The starting design is a nanobody of 120 residues, and it has no well-defined place on its target, a 2Fe-2S ferredoxin from Alphaproteobacteria. All structures and effects on binding described here come from computer prediction, not from experiments.

The target: MPSVIFVKRDGSEVTIEADAGLSVMEIGRDNGIGLEGTCGGSLSCATCHVVVDEAWVEKTGAPSADEEDMLDLAFGLEDTSRLGCQIKMTDDLDGLKLRLPDDD

The starting nanobody: QVKLQQSGGGLVQPGGSLRLSCAASESILHRPLLGWYRQAPGNQRELVATISVRLRIRYADSVKGRFTISRDNAKNTVYLQMNNLEPGDTAVYYCNLARLDRYGELVEYWGQGTQVTVSS

Structure prediction before any mutation:
Amino acid sequence: MPSVIFVKRDGSEVTIEADAGLSVMEIGRDNGIGLEGTCGGSLSCATCHVVVDEAWVEKTGAPSADEEDMLDLAFGLEDTSRLGCQIKMTDDLDGLKLRLPDDD
Amino acid sequence: QVKLQQSGGGLVQPGGSLRLSCAASESILHRPLLGWYRQAPGNQRELVATISVRLRIRYADSVKGRFTISRDNAKNTVYLQMNNLEPGDTAVYYCNLARLDRYGELVEYWGQGTQVTVSS
């Protein structure tokens, strides 16, 4: 079962084991780390905004044009920002590290 | 609240150039999306160009190759350089600052509008 590491806004790390096929948004939302998903992954919000650790950027791939359009509205946007609903866990992503962006 | 003060605009001949400026009352460093829209009489307001904090730029098809959007975060200002102007570019131009709040709701701020007239 692959694991994902969330760095919370206070700097603490939480490691969550989750089935492959779940999105980062679903994992974070369902495990109380402060990640939301108000639009349920329909790319009509940015509440699942995460910052991907630089070591993992290539493995998580590039955002689609629709994801980039929504990210353009996100507060705390950084070079490796993604929407967590668009990243699906796979066995190749075991140990994926992400952090929550700065709050507004 | 953020206030957007526009400047530039005016009357030009076809083929001419104008530069529009829009100064924000506070830092735009963390403001993710800045843009320009325009509205001609009898028409809906339409997108002209947007630029993100990561310098991702979009243009309306009608202005590609003629207009250039840019941002200067140190001066809290967004610009629209308009070249090779056509009578069809005649409109009131509005700058826009957009973001989502922490609840996912769109928050927008608009400038006061600047008339651009391209006379034959």
């Amino acid at each position: 079962m692959p694991s994902v590491i969330f760095v919370k806004r206070d700097g603490s790390e939480v490691t969550i084991e989750a089935d492959a096929g779940l999105s980062v948004m679903e994992i974070g939302r369902d495990n109380g780390i402060g990640l939301e998903g108000t639009c349920g992954g329909s790319l009509s919000c940015a509440t699942c905004h995460v910052v991907v650790d630089e070591a993992w950027v290539e493995k998580t791939g590039a955002p689609s044009a629709d994801e980039e359009d929504m990210l353009d509205l996100a507060f705390g946007l950084e070079d490796t920002s993604r929407l967590g609903c668009q990243i699906k866990m796979t066995d190749d992503l075991d140990g994926l590290k992400l952090r929550l962006p700065d709050d507004d | 609240q953020v206030k957007l003060q526009q400047s530039g605009g005016g009357l030009v001949q076809p083929g001419g150039s104008l530069r529009l400026s829009c100064a924000a009352s506070e830092s735009i460093l963390h403001r993710p999306l800045l843009g320009w829209y325009r509205q001609a009489p009898g028409n809906q307001r339409e997108l002209v160009a947007t630029i993100s904090v990561r310098l991702r730029i979009r243009y309306a098809d009608s202005v590609k190759g003629r207009f250039t959007i840019s941002r200067d975060n140190a001066k809290n200002t967004v610009y629209l350089q308009m070249n090779n102007l056509e009578p069809g570019d005649t409109a009131v131009y509005y700058c826009n600052l957009a973001r989502l709040d922490r609840y996912g709701e769109l928050v927008e701020y608009w400038g006061q509008g600047t008339q651009v007239t391209v006379s034959s």

Residues are numbered sequentially along each chain, with no antibody numbering scheme.

The first variant changes the binder's R to K at position 58 in CDR2, plus R to M at 99 and G to N at 104 in CDR3. None of the old residues has a reliable contact. Against the target, these edits make for a better predicted binder, and all are carried forward. K58 forms a salt bridge with the target's helical D69, and M99 brushes its L73. N104 rests against the target's loop residues C45 and T47 and hydrogen-bonds to the backbone of A46. Anchoring both helix and loop may be what settles the pose.

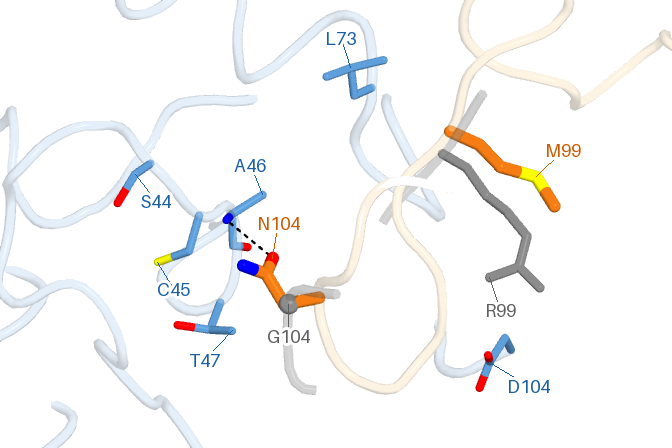
G to N at 104 and R to M at 99 near the target's S44 to T47, L73 and D104, with old side chains gray, new ones orange and target residues blue. The close-ups each come from a single predicted structure, whose polar contacts are dashed; a bond that most other predictions lack is treated as absent in the text.

Next comes L to Y at position 33, a CDR1 residue lying against the target's D72 and L73. The variant loses predicted affinity. Tyrosine keeps both partners, but contacts change elsewhere: the binder's R54 gains a salt bridge to the target's D72 and loses a hydrogen bond to the D79 backbone. The larger ring probably nudges the binder out of position.

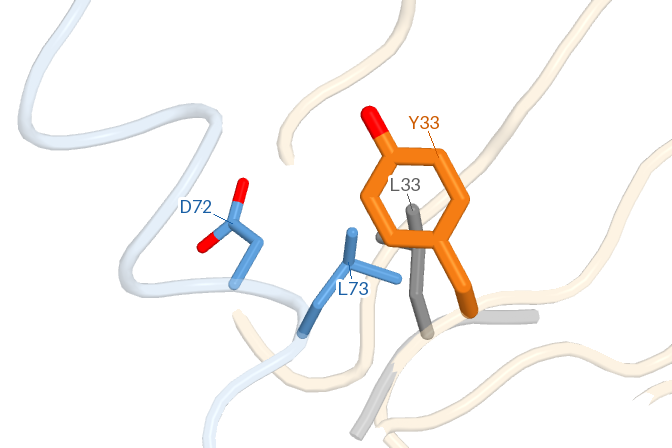
L to Y at 33, with the target's D72 and L73.

Another variant combines P to Y at position 32, L to G at 33 and A to Y at 98. All the old residues touch the target's L73, A98 only lightly, and L33 also meets D72. The edits severely compromise predicted affinity, and no reliable pose remains. Removing leucine's cover from the helix could contribute, though no edit is isolated.

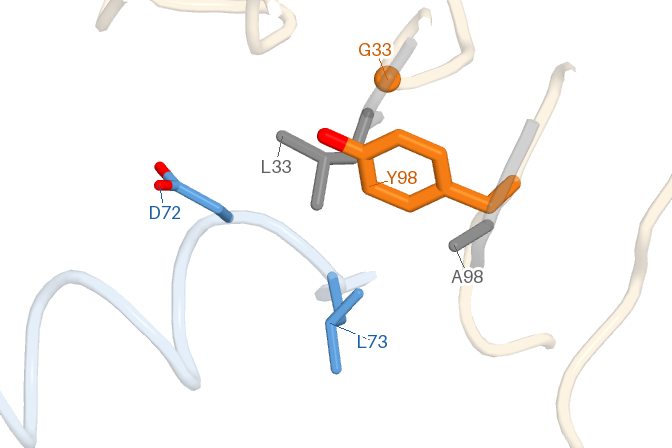
L to G at 33 and A to Y at 98, with the target's D72 and L73.

Now S becomes I at position 52, K becomes P at 58 and L becomes M at 100. S52 sits against the target's D72, K58 pairs with D69, and L100 holds L73 through both packing and a backbone-to-backbone hydrogen bond. According to the prediction, this variant binds far worse than the best design so far. Its placement is uncertain. Proline cannot make lysine's salt bridge and may also distort the backbone.

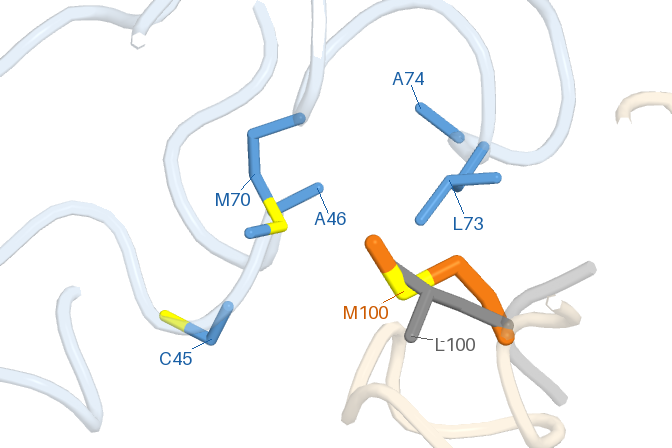
L to M at 100, with the target's C45, A46, M70, L73 and A74.

The next edits are H to R at position 30, L to A at 34 and R to L at 102. H30 and L34 have no lasting target contact, and R102 grazes the target's D104. The binder's modelled hold is stronger, so these edits stay. L102 settles against the target's F75 and D103, R30 just reaches its D104, and A34 remains out of contact. Leucine against an aromatic ring is a plausible gain, but the credit belongs to the group.

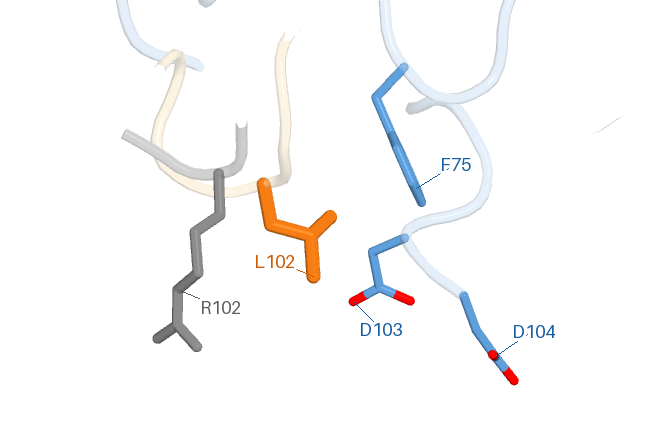
R to L at 102, with the target's F75, D103 and D104.

From there, R goes to E at position 54, R to N at 56 and L to W at 106. R54 forms a salt bridge with the target's E68, lies along L77 and D79, and hydrogen-bonds to the backbone of E78, D79 and S81. R56 leans on E68 and pairs with D69 and D72, while L106 skims L73. Predicted binding drops steeply, leaving no settled pose. This acidic surface probably needs the lost positive charges, and a glutamate should be repelled.

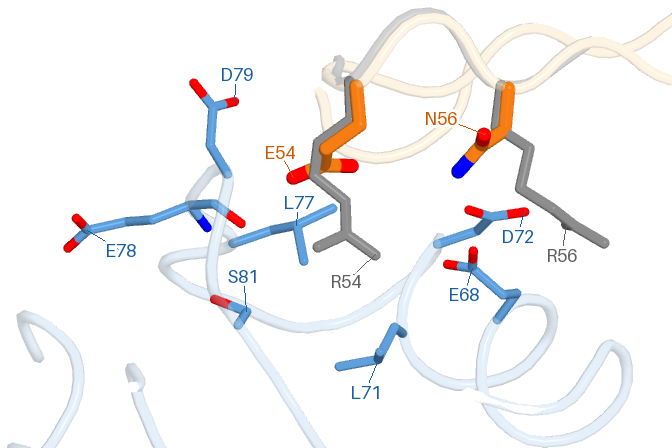
R to E at 54 and R to N at 56, laid onto the earlier design's pose, with the target's E68, L71, D72, L77, E78, D79 and S81.

The following variant takes P to Q at position 32, L to G at 33 and R to Y at 56. The old residues cover the target's helix: P32 at L73, L33 at D72 and L73, and R56 at E68, D69 and D72. Together the edits make for a much worse predicted binder, with no dependable pose. Glycine offers no side chain and tyrosine no charge, so both packing and salt bridges likely suffer.

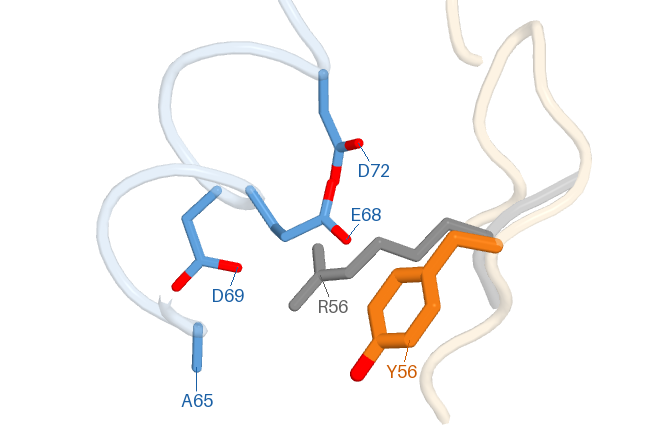
R to Y at 56, laid onto the earlier design's pose, with the target's A65, E68, D69 and D72.

Then come S to N at position 52, V to T at 53 and L to F at 102, which respectively touch the target's D72, its L77, and its F75 and D103. The variant loses affinity in the model. N52 adds a hydrogen bond to D72 and reaches L77, but T53 hardly meets L77, F102 loses F75, and the binder's R54 lets go of the S81 backbone. These losses seem to outweigh the new bond.

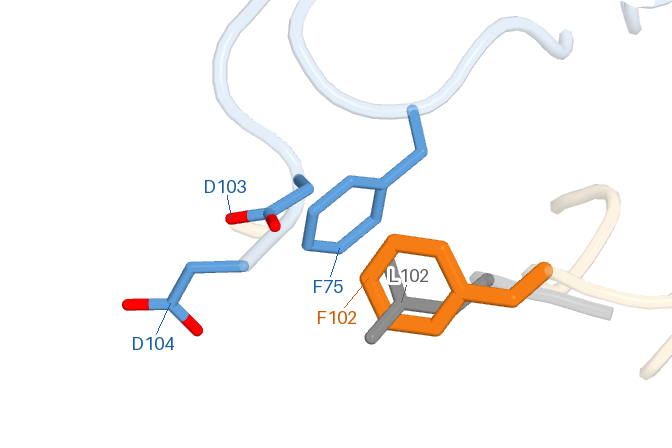
L to F at 102, with the target's F75, D103 and D104.

A single edit follows, N to L at position 104, where asparagine touches the target's C45 and T47 and bonds to the A46 backbone. It sharply compromises predicted affinity. Leucine contacts the target's T38 and C45, but its side chain cannot hydrogen-bond. The binder's R54 also loses its backbone bonds to E78, D79 and S81, suggesting that this polar anchor helps align the whole interface.

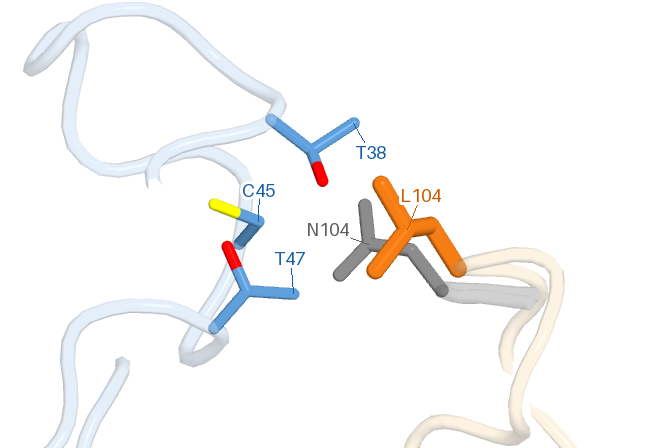
N to L at 104, with the old binder laid onto the new pose and the target's T38, C45 and T47.

The next variant has S to Q at position 52, R to K at 54 and N to S at 104. These residues meet, in turn, the target's D72, its E68 and the L77 to S81 stretch, and its C45 to T47 loop. The prediction has it binding worse than the best design so far. The pose shifts, and Q52 bonds to the backbone of D72 and A74, but K54 retains only L77 and S104 only C45. Lysine keeps the charge yet apparently cannot reproduce the bonding of arginine's broad guanidinium group.

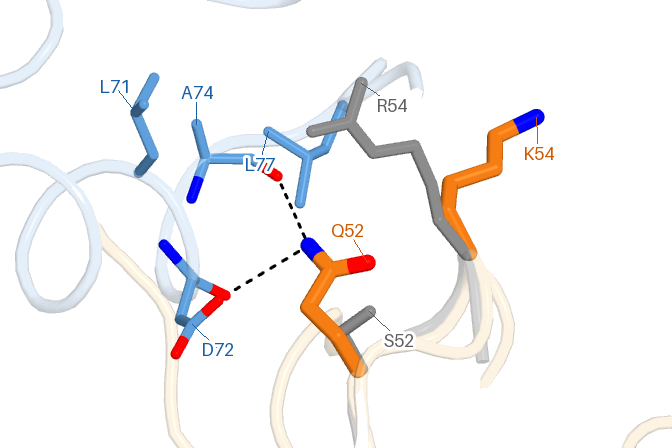
R to K at 54 and S to Q at 52, with the old binder laid onto the new pose and the target's L71, D72, A74 and L77.

P to Y at position 32 now appears alone, replacing a proline that rests on the target's L73. The binder's predicted hold is far stronger, and the edit is kept. Y32 has no lasting target contact, so contacts do not explain the gain; CDR1 may take a better shape without proline. The earlier variant containing this edit evidently suffered from its companions at 33 and 98.

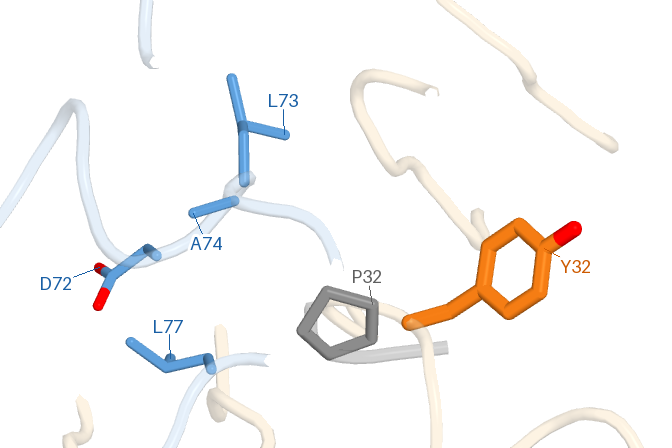
P to Y at 32, with the target's D72, L73, A74 and L77.

On this background, R becomes F at position 56, K becomes R at 58 and L becomes I at 100. R56 engages the target's E68, D69 and D72, K58 its D69, and L100 its L73. Computed binding drops heavily. F56 only brushes E68 and D72, although R58 pairs with D69 and D72 and I100 keeps leucine's contacts. The binder's N104 also loses its bond to A46. Extra salt bridging from 58 does not seem to replace the charge at 56.

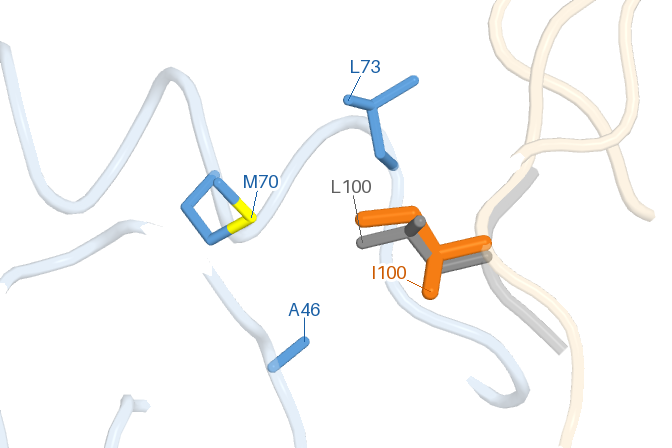
L to I at 100, with the target's A46, M70 and L73.

Next are R to E at position 31, S to Y at 52 and L to F at 100. R31 hydrogen-bonds to the backbone of the target's D104, S52 touches D72, and L100 holds L73. The result is a far worse predicted binder that finds no clear placement. An acid near the target's acidic tail could be responsible, as could bulky rings along its helix.

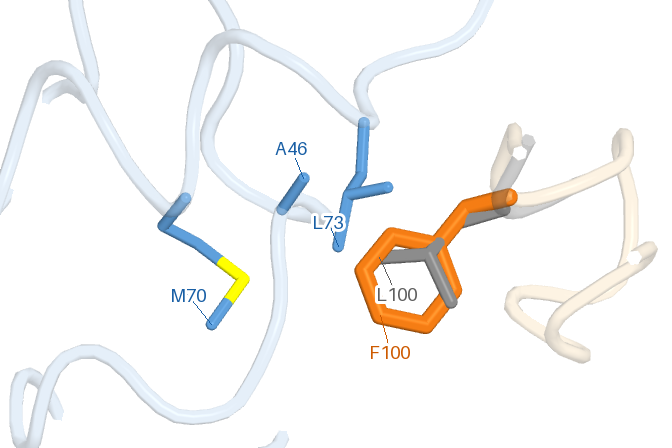
L to F at 100, with the target's A46, M70 and L73.

Another set is R to W at position 54, L to I at 100 and N to D at 104. The old residues grip the target's E68 and L77 to S81 stretch, its L73, and its C45 to T47 loop, respectively. The variant loses much of its predicted affinity. W54 lies along L77 to D79 and bonds to the L77 backbone, but arginine's salt bridge and hydrogen bonds are gone. I100 adds a backbone bond to F75, while the binder's D104 keeps only T47. Aspartate's side chain cannot donate a hydrogen bond, which may explain losing A46.

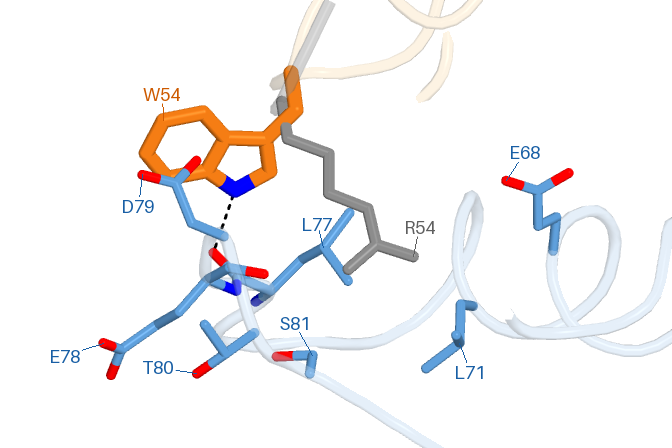
R to W at 54, with the target's E68, L71 and L77 to S81.

Now S goes to T at position 52, D to N at 101 and L to Y at 102. S52 touches the target's D72, D101 skims F75, and L102 lies against F75 and D103. The edits badly compromise modelled affinity. T52 and N101 keep the old contacts, while Y102 leaves F75 and hydrogen-bonds to the target's R9. The binder's R54 loses its backbone bonds to E78, D79 and S81, perhaps the greater cost.

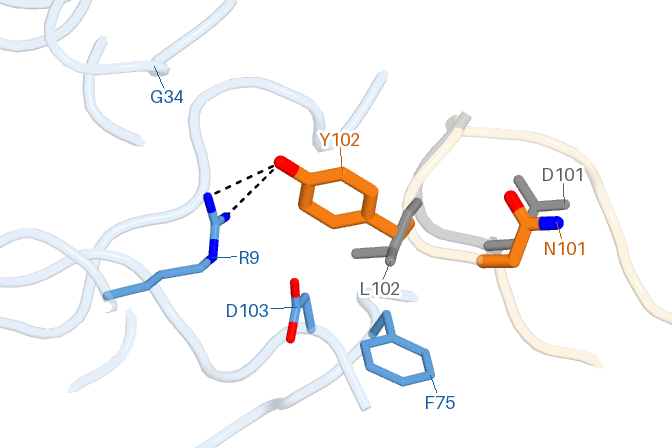
L to Y at 102 and D to N at 101, with the target's R9, G34, F75 and D103.

S to R at position 52 stands alone, changing the small residue against the target's D72. According to the prediction, it binds far worse than the best design so far. R52 bonds to the backbone of D72 and A74 and reaches L77, but the binder's R54 loses E68 and S81, with R56 taking over the E68 salt bridge. Every larger residue tried at 52 belongs to a weaker predicted binder, suggesting that space matters more here than charge.

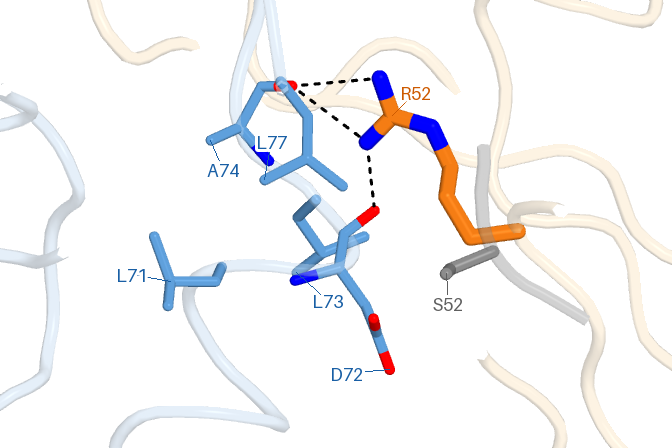
S to R at 52, with the target's L71 to A74 and L77.

The next combination is R to F at position 31, R to K at 54 and L to D at 100. R31 bonds to the target's D104 backbone, R54 spans E68 and the L77 to S81 stretch, and L100 holds L73. The expected hold is far weaker, and the pose becomes uncertain. Losing the arginines and putting a charge against hydrophobic L73 could each contribute.

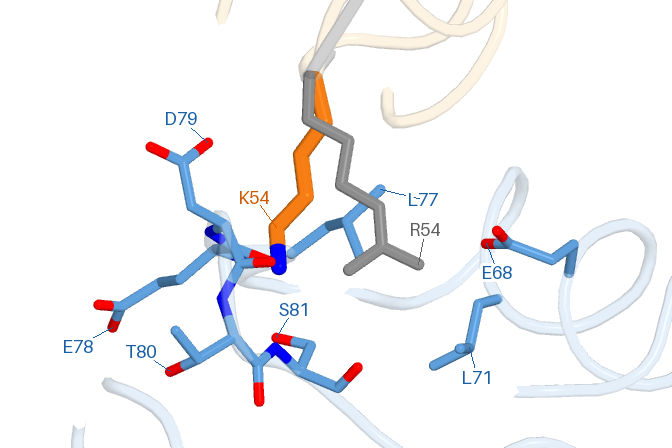
R to K at 54, laid onto the earlier design's pose, with the target's E68, L71 and L77 to S81.

Then K becomes R at position 58, M becomes R at 99 and L becomes R at 100. These residues contact the target's D69, F75 and L73, respectively. Predicted binding drops. R58 keeps the D69 salt bridge, and R99 trades F75 for a salt bridge with the target's D104, which the binder's R31 releases. R100 keeps the backbone bond to L73 but loses the packing. Added charge appears to be a poor exchange for hydrophobic contact here.

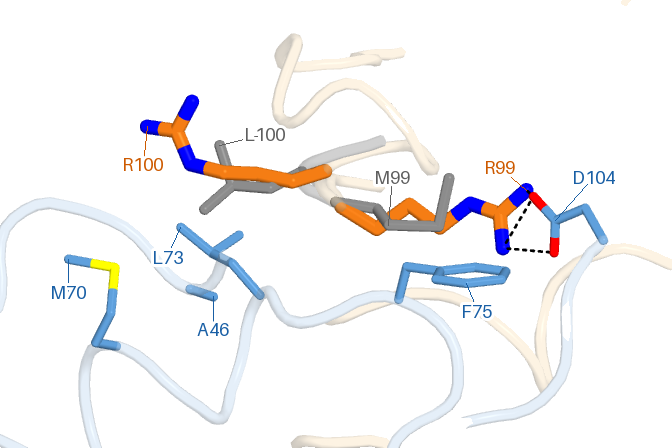
L to R at 100 and M to R at 99, with the target's A46, M70, L73, F75 and D104.

The best design overall is the one reached with P to Y at position 32 alone. It also carries H to R at 30, L to A at 34, R to K at 58, R to M at 99, R to L at 102 and G to N at 104. It has a confidently modelled interface and is predicted to bind far better than the start.

Its sequence: QVKLQQSGGGLVQPGGSLRLSCAASESILRRYLAGWYRQAPGNQRELVATISVRLRIKYADSVKGRFTISRDNAKNTVYLQMNNLEPGDTAVYYCNLAMLDLYNELVEYWGQGTQVTVSS

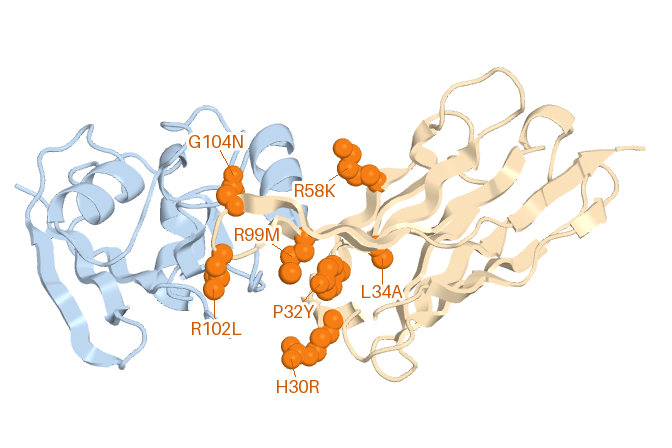
The whole final complex, with the target pale blue, the binder pale orange and side chains that differ from the start as orange spheres.

The predictions favor a binder that meets the target's acidic helix residues E68, D69 and D72 with R54, R56 and K58. Arginine suits 54 especially, because it also bonds to the backbone of the target's E78, D79 and S81. Beside these charges, the target's L73 and F75 call for flexible hydrophobic side chains, supplied by L33, M99, L100 and L102. At the edges, the binder's N104 hydrogen-bonds to the target's A46 backbone and R31 to its D104 backbone. Position 52 does best as a small serine, and 32 as tyrosine in place of proline.

The clearest things to avoid, each tested alone, are tyrosine at 33, arginine at 52 and leucine at 104. Combined edits also argue against replacing the arginines at 54 and 56, adding acids to the interface, or putting charges or aromatic rings at 100 and 102. In these models, a new contact seldom pays if it disturbs the anchors already in place.